# A nanobody against a hydantoinase/oxoprolinase domain

A lysine on one of the target's helices reaches into the face of a nanobody, where aromatic and polar side chains surround it. The target is a hydantoinase/oxoprolinase N-terminal domain-containing protein from Eurotiales, possibly just one domain of it.

Target sequence: MATTGRGIRVAIDRGGTFTDCIGNPGTGKLEDDIVIKLLSEDPENYDDAPLEGIRRLLSKFTGRNIRRGNR

Starting nanobody: QVQLVESGGGLVQAGGSLRLSCAASGFASPRLHVWWYRQAPGKEREWVAAITASGSGTWYADSVKGRFTISRDNAKNTVYLQMNSLKPEDTAVYYCNVLARNGYPGSTEYWGQGTQVTVSA

This is the structural model for those sequences.
């Protein structure tokens, strides 16, 4: 079954220093969770840590290319 | 310490088969979500297939659906990519990739050194 974002679940826990972005690819199993931890502020690389975390999780789960040229 | 090792690449004629392996060791988590990517000369790295840590979810790029199968053997901590009906356009270096926690801010991607697959006409 192809999943194009259906069933993907994301939770964001923004702290002062770090933002945790937790994604499940739709299996519902905790062991399949992926955690991406970002600096809450990293203006050279992104403006909004939660959005960047979601972008990274979706890129890994859907196989779509990450934006070119980012720094 | 941490290590991803791909193996099983080689030269094969079109229509042939190869089975790639990705063995992961030294990571804090015993089972990891594994991605296979490939990169042909002069081209961008392309996502090929993925399998969840549990093995219950698998996904494939459209270009390989029906020909490639990803699987894992939990007893051996090894992920496989069975490649059937190979075509010259499958020629590339194949990489396995994981995301792991290592005490750094942000998740760290780990990549193997790659295994060459060459499919001759």
């Amino acid at each position: 079954m192809a999943t194009t974002g259906r069933g993907i679940r994301v939770a964001i826990d923004r702290g002062g220093t770090f933002t945790d972005c937790i994604g499940n690819p739709g299996t519902g199993k905790l062991e399949d969770d992926i955690v991406i931890k970002l600096l809450s502020e990293d203006p050279e690389n992104y403006d909004d840590a939660p959005l960047e975390g979601i972008r990274r999780l979706l890129s890994k789960f859907t196989g779509r290319n990450i934006r070119r040229g980012n720094r | 310490q941490v290590q991803l090792v791909e193996s099983g690449g080689g030269l094969v004629q079109a229509g042939g088969s190869l089975r790639l392996s990705c063995a992961a060791s030294g990571f804090a988590s015993p089972r990891l979500h594994v991605w296979w990517y490939r990169q042909a000369p002069g081209k961008e790295r392309e996502w090929v297939a993925a399998i969840t840590a549990s093995g219950s979810g698998t996904w494939y790029a459209d270009s390989v659906k029906g020909r490639f199968t990803i699987s894992r053997d939990n007893a051996k901590n090894t992920v496989y990519l069975q490649m059937n009906s190979l075509k010259p356009e499958d020629t590339a270096v194949y990489y396995c990739n994981v995301l792991a926690r290592n005490g750094y801010p942000g998740s760290t991607e780990y990549w193997g050194q790659g295994t060459q697959v060459t499919v001759s006409a």

Numbering runs sequentially along each chain, not by an antibody scheme. The lysine is target Lys60, met by binder Trp35, Tyr37, Asn97, Leu99 and Glu109. The binder's CDR2 loop lies against target Glu31 and Asp32, while CDR3 follows the target strand from Val35 to Lys37.

Structures and the effects of substitutions are all computed, not measured. Each design modifies the incumbent, the best design so far, and is compared with it.

## 1. A53D and R101K

The backbone of binder Ala53 hydrogen-bonds to target Asp32, and binder Arg101 rests on target Val35, near the like-charged Lys37. The pair is predicted to be deleterious and is dropped. No reliable pose emerges, though the acidic target patch may repel the new aspartate.

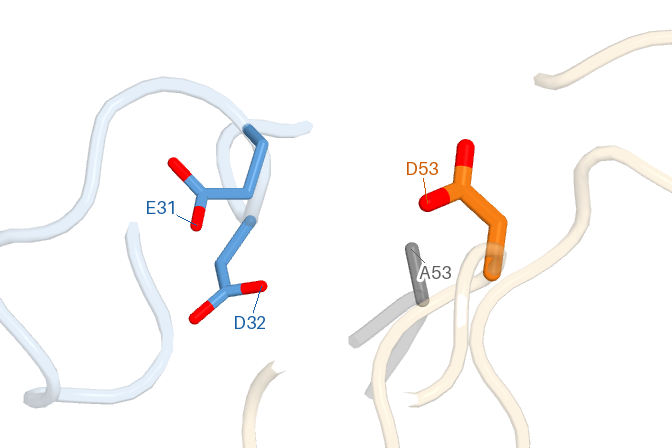
A53D beside target Glu31 and Asp32, with the old side chain gray, the new one orange and target residues blue. Here and below, any dashes link polar atoms that lie close in one sampled model; the discussion ignores those that don't recur across predictions.

## 2. S56R

Binder Ser56, in CDR2, grazes target Thr27, Lys29 and Asp32. Predicted binding is weaker with arginine, so serine stays. The pose is uncertain, but a positive charge near target Lys29 is a plausible cause.

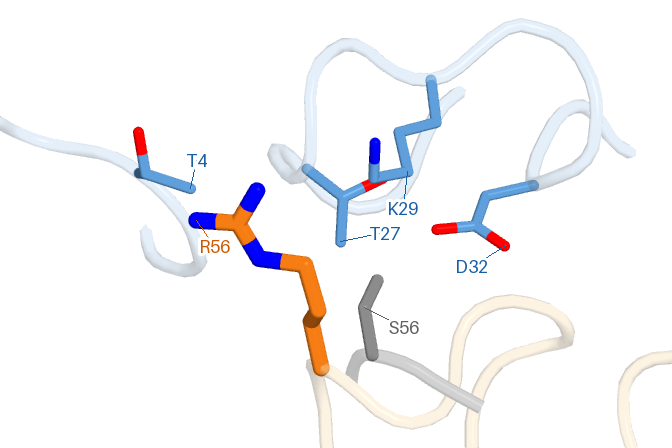
S56R near target Thr27, Lys29 and Asp32.

## 3. E109R

Binder Glu109, in CDR3, forms a salt bridge with target Lys60. Reversing its charge is predicted to be deleterious, and the incumbent stands. Attraction probably becomes repulsion, although there is no dependable pose to check.

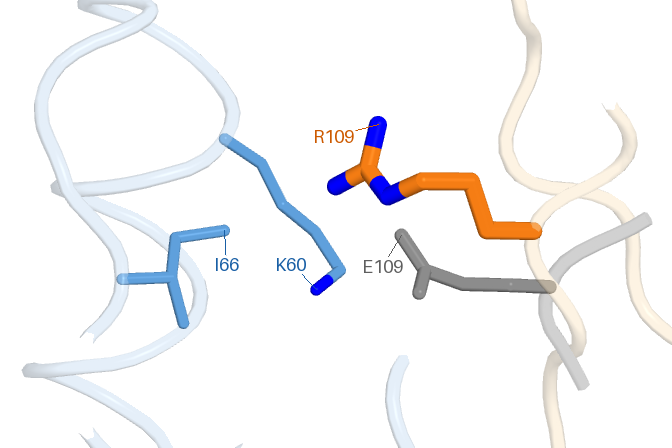
E109R with target Lys60 and Ile66.

## 4. S54R and Y104L

Binder Ser54 touches target Glu31 and hydrogen-bonds to target Asp32; binder Tyr104 only brushes target Lys37. Together the substitutions weaken predicted binding and are discarded. The binder cannot be placed confidently, so blaming the lost serine hydroxyl is only a guess.

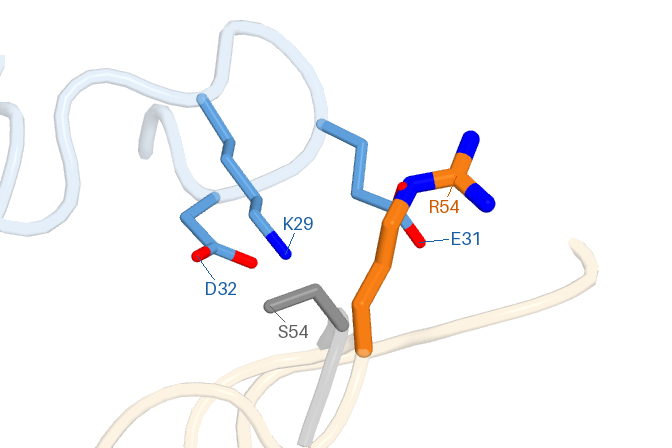
S54R, laid onto the earlier design's pose, with target Lys29, Glu31 and Asp32.

## 5. R31P

In CDR1, binder Arg31 scarcely reaches target Glu31. Proline is predicted to be neutral and is not adopted. The new pose is unresolved, but there may have been little contact to lose.

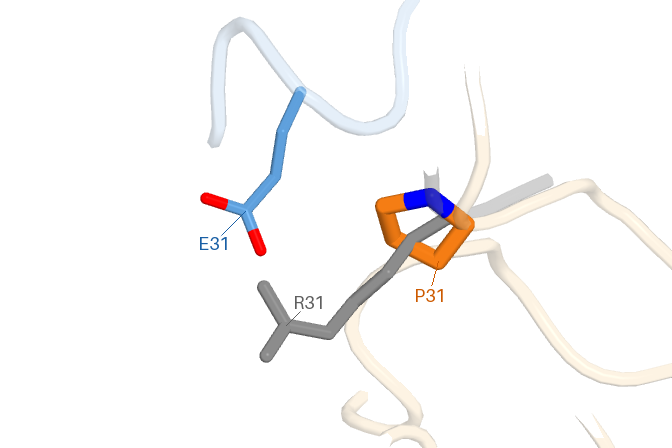
R31P beside target Glu31.

## 6. S56A and G106Y

Binder Ser56 skims target Thr27, Lys29 and Asp32, while binder Gly106 pairs its backbone with that of target Lys37. Predicted binding is stronger, making this the incumbent. Binder Ala56 settles against target Thr27 and Lys29, and binder Tyr106 trades the backbone bond for contact with target Phe18. Added nonpolar contact may help, but neither substitution can be credited alone.

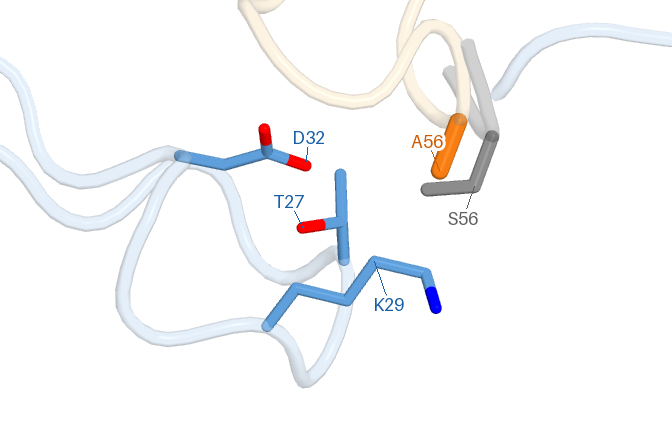
S56A among target Thr27, Lys29 and Asp32.

## 7. L99Y

Binder Leu99, in CDR3, lies against target Ile36 and Lys60. Predicted binding hardly changes, and leucine remains. The tyrosine also reaches target Ile34, a gain perhaps offset by contacts lost elsewhere.

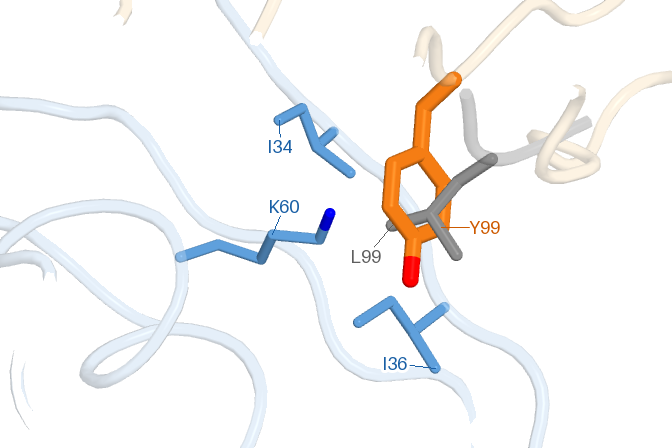
L99Y with target Ile34, Ile36 and Lys60.

## 8. A50Y

Binder Ala50, in CDR2, makes only glancing contact with target Lys60. The substitution is predicted to be strongly beneficial and is carried forward. The new ring packs against target Pro25 and Phe61, probably filling a hydrophobic space that a methyl group leaves open.

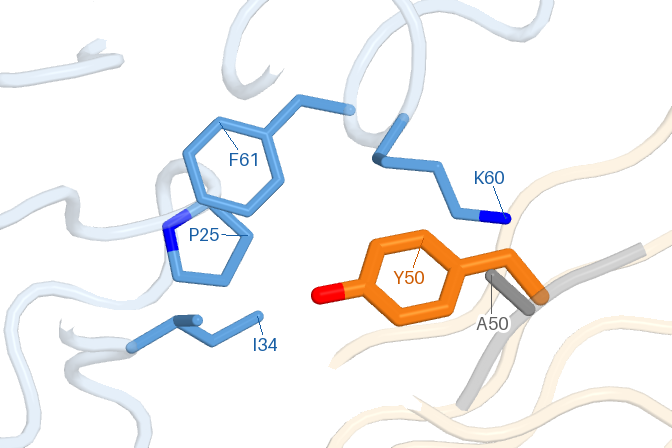
A50Y with target Pro25, Ile34, Lys60 and Phe61.

## 9. Y50N and E109D

Binder Tyr50 sits on target Pro25 and Phe61, and binder Glu109 pairs with target Lys60. Predicted binding is far weaker, so neither change is kept. Binder Asp109 preserves the salt bridge, but Asn50 hardly reaches the target and Tyr37 loses its bond to target Lys60. The missing ring is the likelier cause.

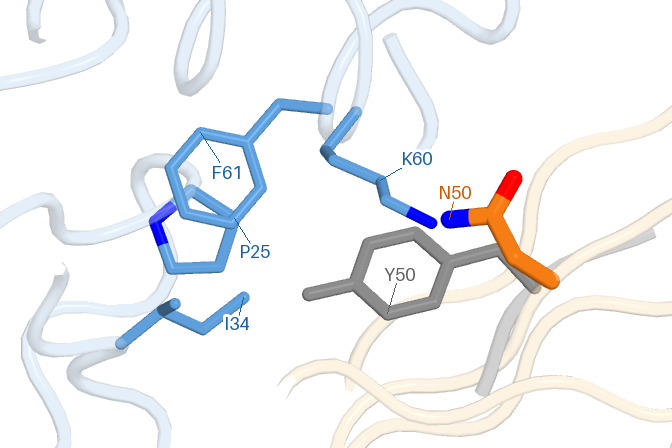
Y50N with target Pro25, Ile34, Lys60 and Phe61.

## 10. A56D

Binder Ala56 leans on target Lys29. Aspartate is predicted to be neutral, leaving the incumbent in place. It adds a salt bridge to that lysine, which may only repay the cost of stripping water from the charges.

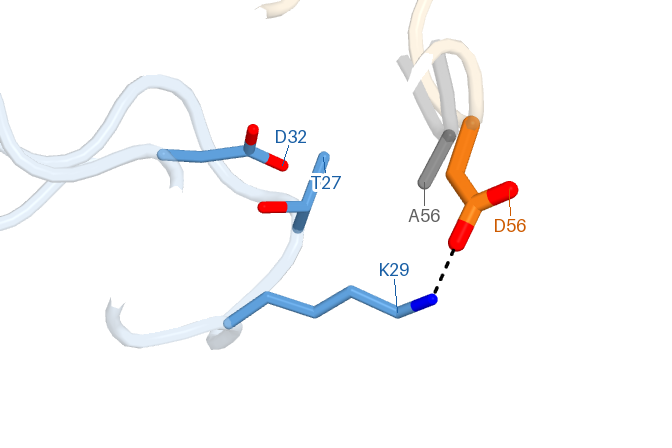
A56D near target Thr27, Lys29 and Asp32.

## 11. A53P and P105G

Binder Ala53 bonds through its backbone to target Asp32, and binder Pro105 now just grazes target Lys37. This pair is predicted to be beneficial and joins the incumbent. Binder Pro53 gives up the bond but nestles against target Glu31 and Asp32, while binder Gly105 makes little contact. Proline may steady CDR2, or glycine may relax CDR3; their effects are not separated.

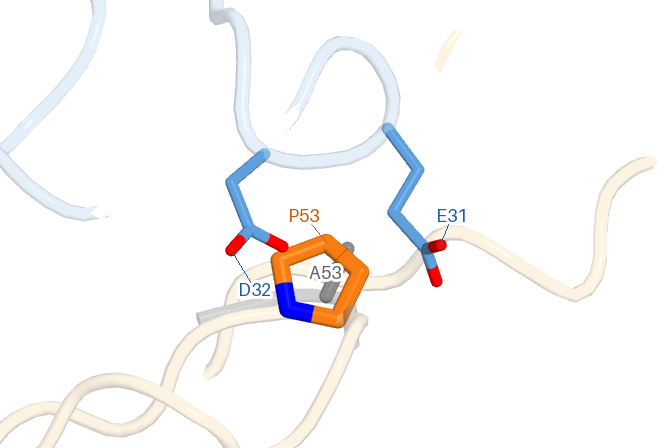
A53P beside target Glu31 and Asp32.

## 12. H33W and W59T

Binder His33 touches target Asp32 and Ile34 and bonds to the backbone of target Asp33. Binder Trp59 covers target Ala2, Thr3 and Pro25. Predicted binding weakens, and the design is set aside. Binder Trp33 extends to target Pro25 and Phe61, but binder Thr59 has no lasting contact and Tyr50 slips off the target proline. Losing one ring, or crowding another, could explain this.

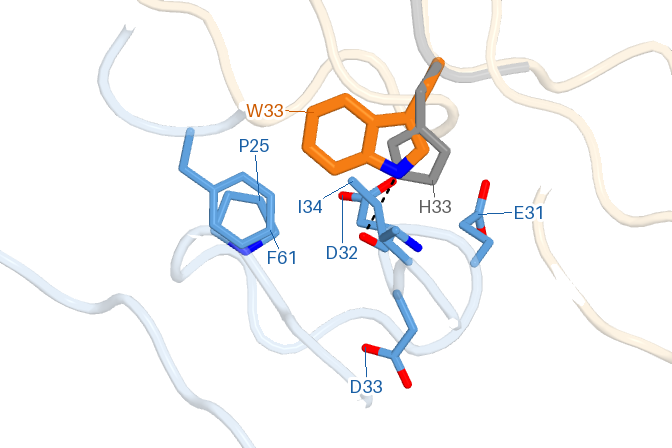
H33W with target Pro25, Asp32, Asp33, Ile34 and Phe61.

## 13. L99Y and R101K

Binder Leu99 now contacts target Ile34, and binder Arg101 bonds to the backbone of target Asp33. The combination is predicted to be neutral and is not retained. The tyrosine adds contact with target Ile36 and Lys60, while the lysine loses the bond. These effects may be small, or may cancel.

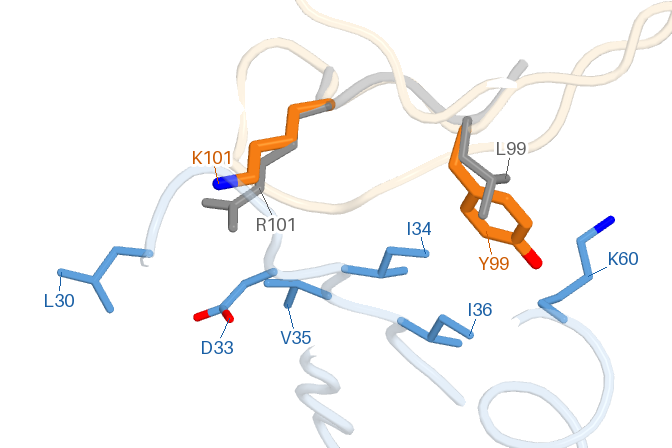
L99Y and R101K with target Asp33, Ile34, Ile36 and Lys60.

## 14. G57T and Y106N

Binder Gly57 brushes target Thr27. Binder Tyr106 now lies across target Asp20, Val35 and Lys37, hydrogen-bonding to the last. Predicted binding is much weaker, and the incumbent holds. The threonine gains contact with target Thr27, but the asparagine holds only target Lys37. Lost coverage of the strand is a likely cause, though replacing glycine could also strain CDR2.

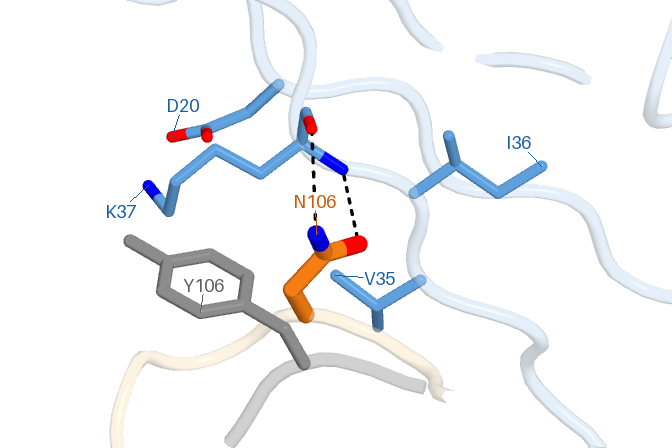
Y106N with target Asp20, Val35 and Lys37.

## 15. Y50A

Binder Tyr50 still rests on target Pro25 and Phe61. Restoring alanine is predicted to be strongly deleterious, so tyrosine stays. Alanine finds no stable contact and the binder shifts, suggesting that the ring anchors the pose.

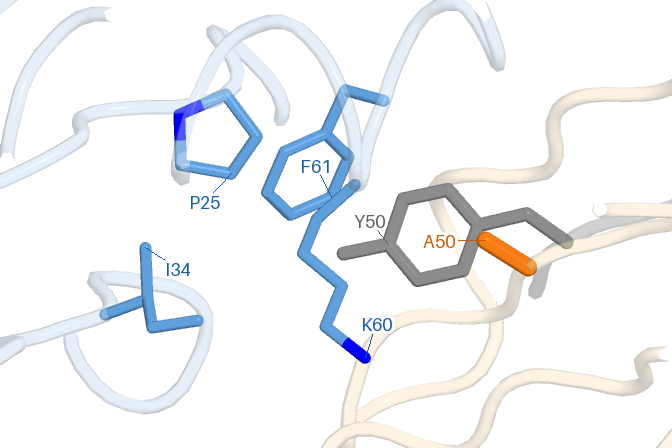
Y50A with target Pro25, Ile34, Lys60 and Phe61.

## 16. T52N and W59N

Binder Thr52 touches and hydrogen-bonds to target Asp32; binder Trp59 spans target Ala2, Thr3 and Pro25. With both replaced, predicted binding is weaker, and the design is rejected. Binder Asn52 keeps the bond, but Asn59 merely grazes target Phe61, and the pose moves. As in design 12, removing the broad tryptophan surface may be responsible.

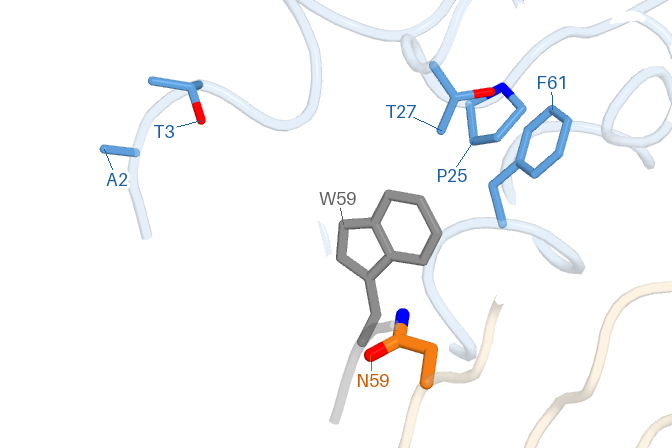
W59N with target Ala2, Thr3, Pro25 and Phe61.

## 17. A56Q and R101K

Binder Ala56 meets target Lys29, and binder Arg101 bonds to the backbone of target Asp33. Predicted binding is essentially unchanged, and the incumbent remains. Both replacements preserve those contacts, which probably explains the tolerance.

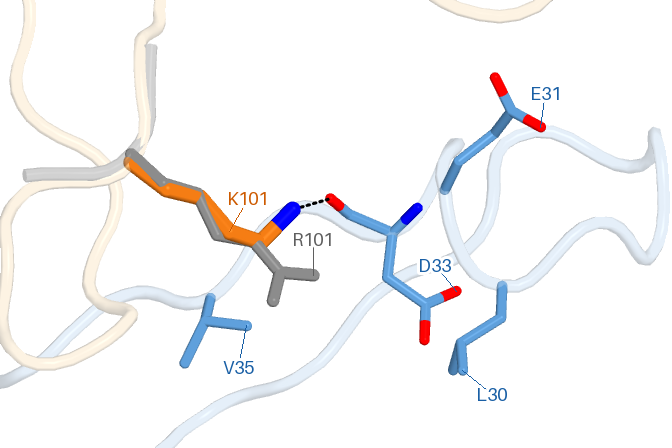
R101K near target Leu30, Glu31, Asp33 and Val35.

## 18. N97E and S107W

In CDR3, binder Asn97 hydrogen-bonds to target Lys60, and binder Ser107 uses both backbone and hydroxyl to hold the backbone of target Val35. The pair is predicted to be strongly deleterious and is dropped. The glutamate forms a salt bridge with target Lys60, but the tryptophan loses the strand bonds. Its bulk probably prevents close backbone pairing, though a cost from the added charge cannot be excluded.

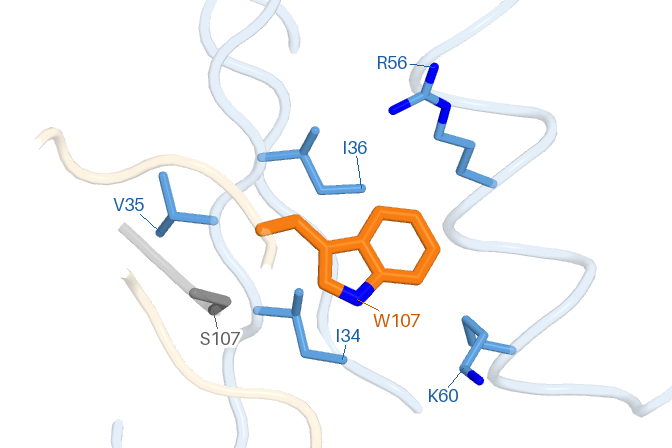
S107W with target Ile34, Val35, Ile36 and Lys60.

## The resulting nanobody

The best overall is design 11, carrying A50Y, A53P, S56A, P105G and G106Y. Its predicted binding is far stronger than that of the start, and its interface is modelled with confidence.

Final sequence: QVQLVESGGGLVQAGGSLRLSCAASGFASPRLHVWWYRQAPGKEREWVAYITPSGAGTWYADSVKGRFTISRDNAKNTVYLQMNSLKPEDTAVYYCNVLARNGYGYSTEYWGQGTQVTVSA

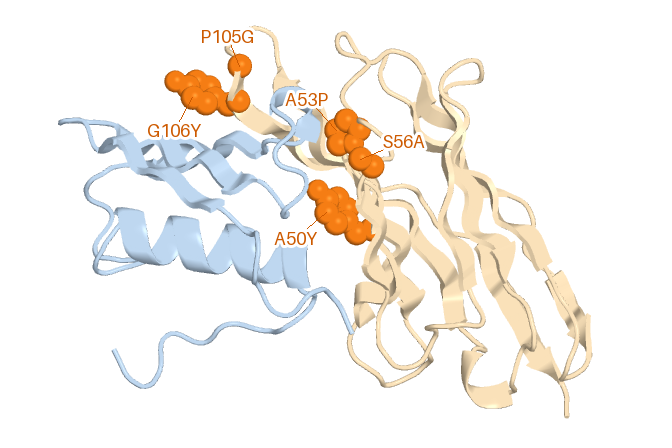
The final complex, with the target pale blue, the binder pale orange and side chains that differ from the start as orange spheres.

## What this target wants

Most clearly, the predictions favor an aromatic ring at binder position 50, against target Pro25 and Phe61. Paired substitutions give less direct support for binder Trp59 over the target's N-terminus and Pro25, for binder Tyr106 across the target strand, and for binder Pro53 together with Gly105.

The favored polar contacts come from small side chains: binder Thr52 and Ser54 at target Asp32, and binder Ser107 at target Val35. Target Lys60 stays enclosed by binder Trp35, Tyr37, Asn97 and an acidic residue at 109.

On the binder, the predictions argue against arginine at 56 or 109, against shrinking the rings at 50, 59 and 106 and, more tentatively, against an acid at 53 or bulk at 54 or 107. Position 56 accepts alanine, aspartate or glutamine, 99 accepts leucine or tyrosine, and 101 appears to accept arginine or lysine, but extra contacts at 56 or 99 do not by themselves strengthen predicted binding.